# Replacements in a minibinder against a thioesterase family protein

The target is a thioesterase family protein from Cyanophyceae: MTDLPPISPLPQLGAVYDGWFNFPVRVYPHHTDYAGVVWHGSYINWMESARVECLRSVGISFEDLVAAGVNLPVVNLSIRYHLPAKMGDDVIVMTKLQNPEKLRLNWAYQIRTENDLCVTALVTLVAVDMEKNKILRTLPSSLVGAIARLVGNDITPN

The starting minibinder is: MEVRRFTQDLPGLAQGVLEAFKRAVLAQPPPLPDEIELEINARAVEEDGRLRADAVVRIRPRPQ

Here is the predicted structure of the unmutated complex.
């Protein structure tokens, strides 16, 4: 039996390793300042894209949430910029939905190049009724199902 | 270590803390790439019926 080839430095979109969903990014000029260094806001946009794709991978699209009258605004953001990524880098945005605290969706992030950890972050979302602009008392059942699938992929060591 | 604080009124949670955070980031000069770490914490805070986004920016030397 032939072993699979080694995993490349930039895994495919949606690959999951140890509960982390992977979102690959190539750094283009519009992500950077004049010196070719990724500006701070680009990482935030990548993190948003990564959680959108993660939810889509378990059956929740942003379109479905909007059709249900639900928004997921960020209510807390903690981000630490360790090392900059640069134009031409291959970046992987790794995200994991942590065990939910009641109605809070806590997303952990690591953003890496082949050799460096560039960014760590924790982002907290809440579900809001778009018409009433009010935090939902219960999560929609489809979102609960998606959360269960994401948390079920998280392997807890003994 | 340098610490800066930003507070911005929000018309509602749908605006989210992320938009206020992006504005605060755009107001910062770029950090020096090799010698500086940047840490930002931002959150929505409700007090006395008003909703606000608080952001704290910490700029410090990168550990060797």
């Amino acid at each position: 039996m032939t072993d699979l080839p080694p995993i490349s430095p930039l895994p495919q979109l949606g690959a999951v390793y140890d509960g982390w969903f992977n979102f690959p990014v190539r750094v283009y000029p519009h992500h950077t300042d004049y010196a070719g260094v990724v500006w701070h806001g680009s990482y935030i946009n990548w993190m948003e894209s990564a959680r959108v794709e993660c939810l889509r991978s378990v059956g929740i699209s942003f379109e479905d949430l909007v059709a249900a009258g639900v928004n997921l605004p960020v209510v807390n953001l903690s981000i630490r910029y360790h090392l900059p990524a640069k134009m031409g880098d291959d970046v992987i945005v790794m995200t994991k939905l942590q065990n939910p605290e009641k109605l809070r969706l806590n997303w952990a992030y690591q953003i890496r190049t082949e050799n460096d950890l560039c960014v760590t972050a924790l982002v907290t979302l809440v579900a809001v009724d778009m018409e009433k602009n009010k935090i939902l008392r219960t999560l929609p059942s489809s979102l609960v199902g998606a959360i269960a699938r994401l948390v079920g992929n998280d392997i807890t060591p003994n | 270590m340098e610490v800066r604080r930003f507070t911005q009124d929000l018309p509602g949670l749908a605006q989210g803390v992320l938009e206020a955070f992006k504005r605060a980031v755009l107001a910062q000069p770029p950090p020096l790439p090799d010698e500086i770490e940047l840490e930002i914490n931002a959150r929505a805070v409700e007090e006395d019926g008003r909703l606000r986004a608080d952001a704290v920016v910490r700029i410090r030397p990168r550990p060797q």

All structures and binding effects described here are computed predictions that have not been tested by experiment.

## Step 1: I40Y

Say we engineer I40Y into the binder: gain, loss, or no real change in binding? A large predicted loss. I40, on the binder's second strand, forms a backbone hydrogen bond with target I79 and rests against I79 and Y81. With tyrosine, the binder cannot be placed reliably, perhaps because the rigid ring does not fit. I40 stays.

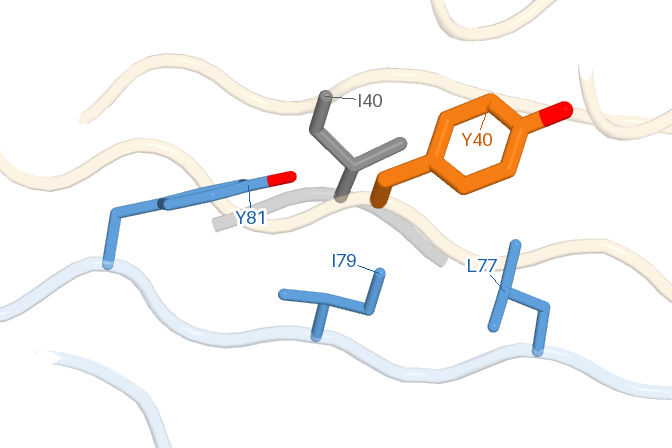
I40Y, with the old side chain in gray, the new one in orange, and target L77, I79 and Y81 in blue. Only one of the repeated predictions is pictured each time, with dashes for its possible hydrogen bonds; the discussion ignores those that don't recur across predictions.

## Step 2: L13Q

What does L13Q do to binding? It is predicted to impair it. Binder loop residue L13 lies against target V128 and I135, and its backbone bonds to N133. Glutamine makes no lasting contact, and binder A14 also loses its bond to target N133. A polar amide probably suits this hydrophobic patch poorly, so L13 stays.

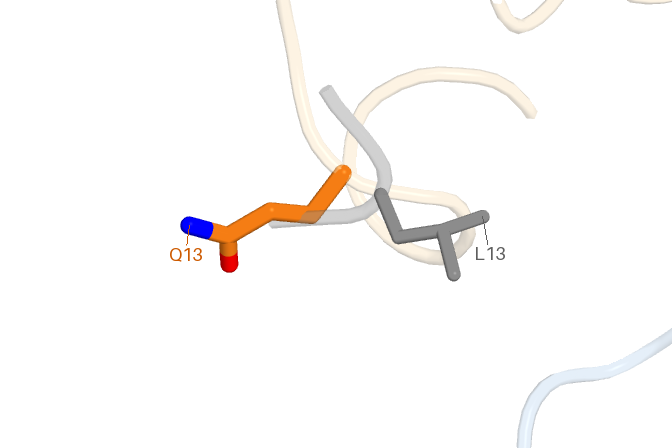
L13Q, with the old binder overlaid on the new placement and no target residue near enough to draw.

## Step 3: A42E

Would the A42E variant bind more weakly or more strongly than the best design so far? Much more weakly, the prediction says. Binder A42, on the second strand, pairs its backbone with target L77. Glutamate leaves no dependable bound arrangement, which suggests too little room for a long, charged side chain. Alanine remains.

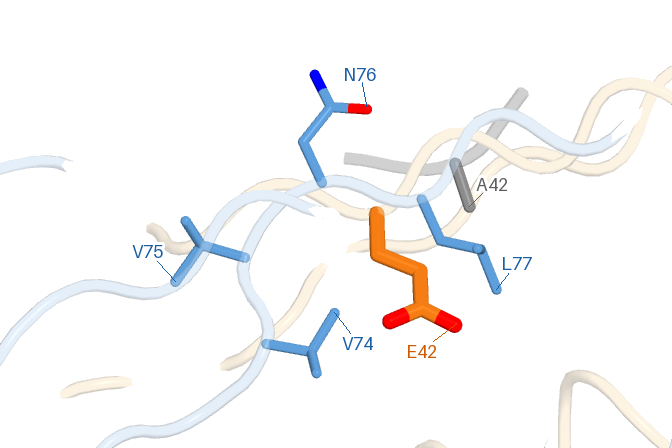
A42E beside target V74, V75, N76 and L77.

## Step 4: P33N

Is P33N expected to enhance or reduce affinity? It is expected to enhance it greatly. Binder loop residue P33 has no stable target contact, and asparagine only grazes target P84. The larger change is nearby: binder P29 and L32 settle against target H40 and the P30 backbone bonds to it, while binder L38 loses touch with it. Asparagine may allow a loop shape that proline forbids. P33N is carried forward.

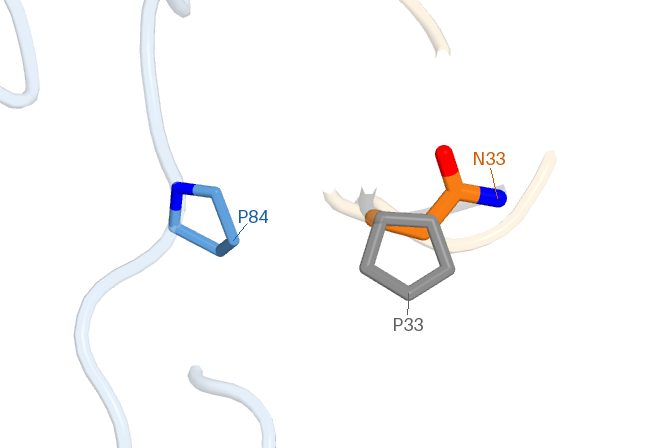
P33N near target P84.

## Step 5: N33L

Would N33L compromise the binder's hold on the target? Yes, severely, according to the prediction. Leucine reaches target H40, where asparagine only brushes P84, but the binder's first helix loses contacts from V17, K22 and L26 to target V74, I44 and W39, respectively. The new hydrophobic contact may pull the binder out of position. N33 stays.

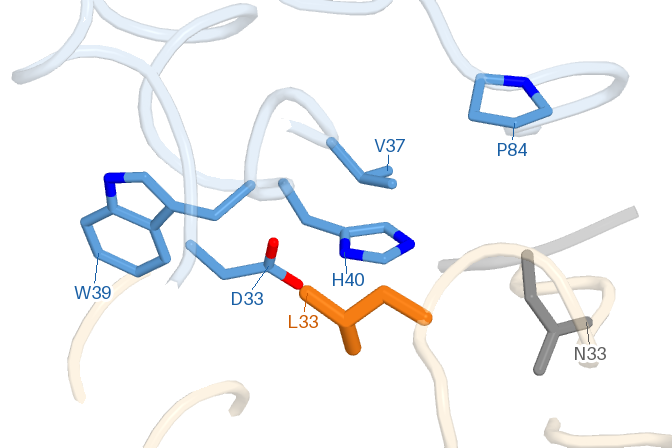
N33L with target D33, V37, W39, H40 and P84.

## Step 6: N41L

Suppose we introduce N41L: does binding gain, lose or hold steady? It is predicted to lose heavily. Binder N41, on the second strand, hydrogen-bonds to target S78. The leucine variant yields no convincing complex, plausibly because its side chain cannot make that bond. N41 is retained.

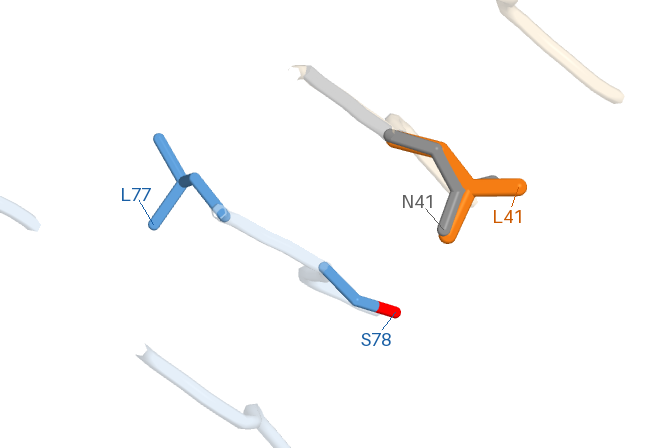
N41L beside target L77 and S78.

## Step 7: N33Y

How does N33Y affect binding? It badly impairs modeled binding. Binder N33 only skims target P84, yet tyrosine leaves the binder without a reliable placement. Since proline and leucine also fare much worse than asparagine, this loop position seems to need a compact, polar residue. N33 stays.

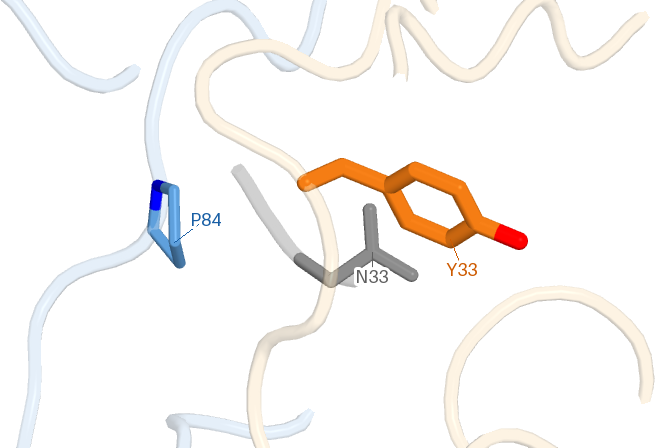
N33Y near target P84, with the variant overlaid on the earlier design's placement.

## Step 8: A42H

Would A42H bind more weakly or more strongly than the best design so far? Far more weakly, by prediction. Where alanine pairs the binder's strand with target L77, histidine gives no trustworthy complex. Glutamate behaves likewise, so size is a likelier shared cause than charge. A42 remains.

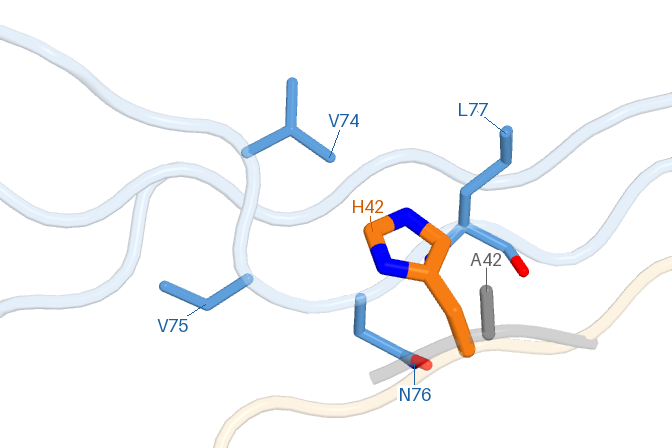
A42H beside target V74, V75, N76 and L77.

## Step 9: I40M

Should we expect I40M to raise or lower affinity? Neither is expected. Methionine keeps the backbone bond to target I79 and the contact with Y81, and adds packing against H40 and I79. Elsewhere, binder P30 replaces P29 against target H40, and binder E39 stops resting on target R80. A flexible hydrophobic chain apparently fits where tyrosine does not. With no gain, I40 stays.

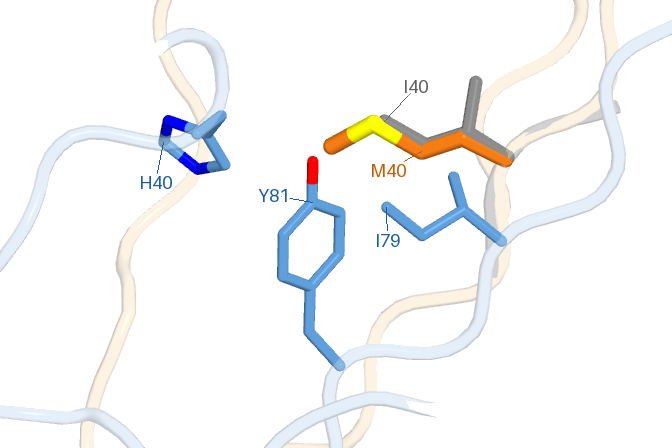
I40M with target H40, I79 and Y81.

## Step 10: P29V

Is P29V likely to loosen the binder's hold? No, the predicted hold tightens. Both residues lean on target H40 from the binder's loop, so the contacts do not explain the gain. P29V joins P33N in the best design so far.

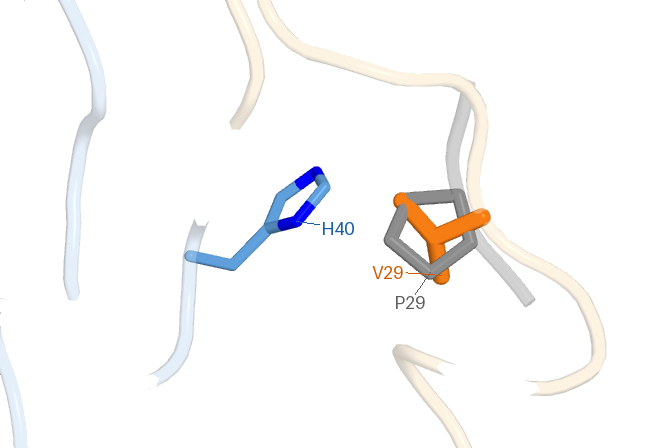
P29V against target H40.

## Step 11: A44V

Say we build in A44V: gain, loss, or no real change? No real change is predicted. At this second-strand position, both residues touch target V75 and bond to its backbone, so the extra bulk finds no new partner. A salt bridge between binder D34 and target K86 disappears. A44 stays.

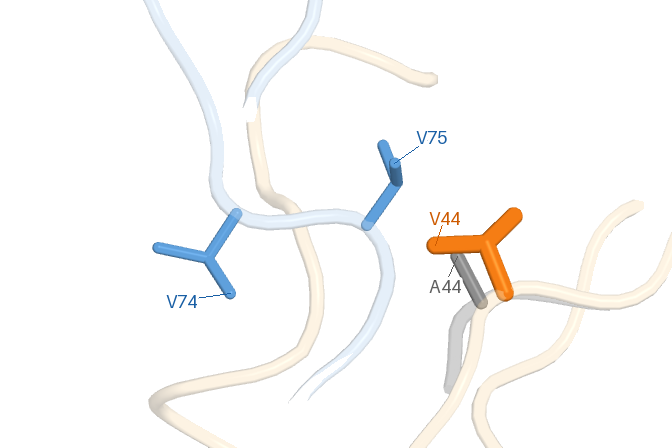
A44V beside target V74 and V75.

## Step 12: K22A

What does K22A do to binding? It enhances predicted binding. K22, in the binder's first helix, lies against target I44 and hydrogen-bonds to N45, whereas alanine just brushes I44 and L77.

Other contacts shift too. Binder L18 gains target V75 and N76, binder L13 trades target I135 for P73, and binder A14 loses its backbone bonds to target N71 and N133. Removing the long lysine may let the helix settle more favorably. K22A is carried forward.

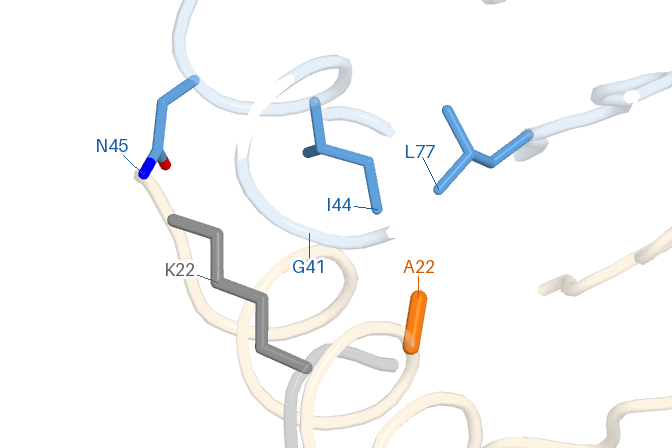
K22A with target G41, I44, N45 and L77.

## Step 13: Q15M

Would Q15M bind more weakly or more strongly than the best design so far? Probably neither, as the predictions are roughly equal. Binder loop residue Q15 lightly touches target E48, F62, N71, L72 and P73, while methionine sits firmly against F62, N71 and L72. Binder L32 meanwhile exchanges target H40 for L83, which may offset the added hydrophobic contact. Q15 stays.

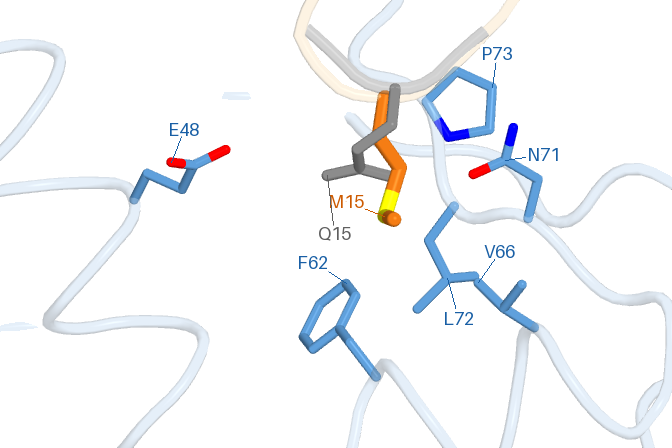
Q15M with target E48, F62, V66, N71, L72 and P73.

## Step 14: L38V

Is L38V expected to enhance or reduce affinity? It is expected to do neither. On the binder's second strand, the shorter valine gives up target H40 but keeps both the packing and the backbone bond with Y81, suggesting that Y81 is the more important partner. L38 remains.

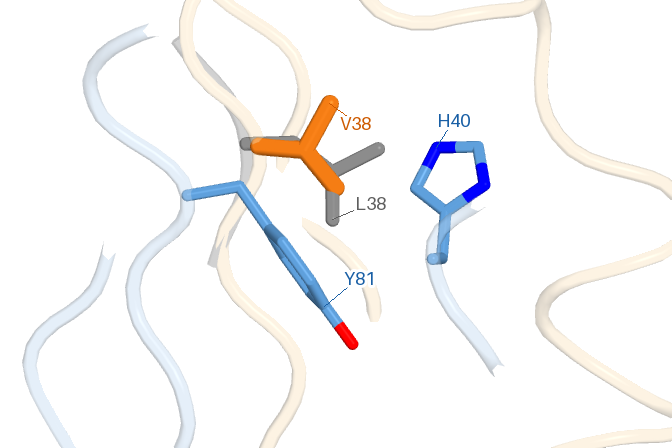
L38V beside target H40 and Y81.

## Step 15: L32W

Would L32W compromise the hold? That is unlikely, as the computed hold stays about the same. Binder loop residue L32 meets target H40, Y81 and P84. Tryptophan adds Y43, H82, L83 and V119, but binder P30 loses its backbone bond to target H40. The broad ring may cost as much in loop fit as it gains in contact. L32 stays.

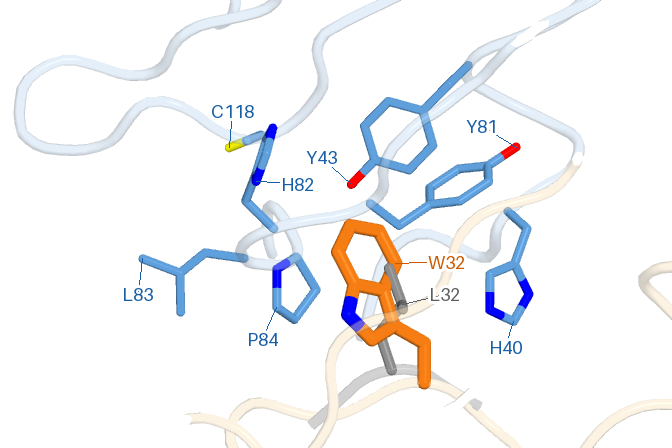
L32W with target H40, Y43, Y81, H82, L83, P84 and C118.

## Step 16: A44T

If we introduce A44T, does binding gain, lose or hold steady? It is predicted to hold steady. Threonine preserves the backbone bond to target V75, while binder L13 shifts from target V75 to I135. As with valine, strand pairing seems to matter more than the side chain. A44 stays.

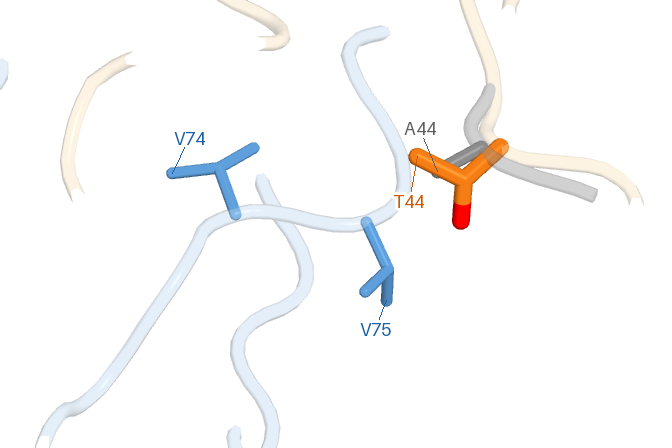
A44T beside target V74 and V75.

## The resulting design

The best design overall carries K22A+P29V+P33N and is predicted to bind far better than the start: MEVRRFTQDLPGLAQGVLEAFARAVLAQVPPLNDEIELEINARAVEEDGRLRADAVVRIRPRPQ

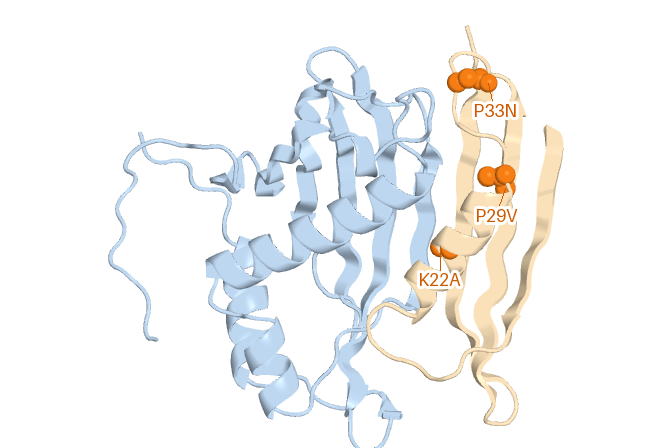
The whole final complex, with the target pale blue, the binder pale orange, and the side chains changed by K22A+P29V+P33N as orange spheres.

## What this target wants from a binder

The predictions favor a binder strand whose positions 38, 40, 42 and 44 pair backbones with target Y81, I79, L77 and V75, respectively. They favor leucine or valine at 38, isoleucine or methionine at 40, asparagine at 41 to bond with target S78, and alanine at 42. Position 44 accepts alanine, valine or threonine.

Beside that strand, they favor a binder loop that meets target H40 through V29, the P30 backbone and a hydrophobic residue at 32, with asparagine at 33. Binder leucines 13 and 18 cover the target stretch from P73 to N76, and alanine is preferred to lysine at 22. In the final model, binder E19 also forms a salt bridge with target R51, binder R23 bonds to target N45, and binder L26 rests on target H40 and Y81.

The predictions argue against bulk at binder position 42, tyrosine at 40, leucine at 41, glutamine at 13, and proline, leucine or tyrosine at 33. Extra hydrophobic contact at 15 or 32 brings no computed benefit.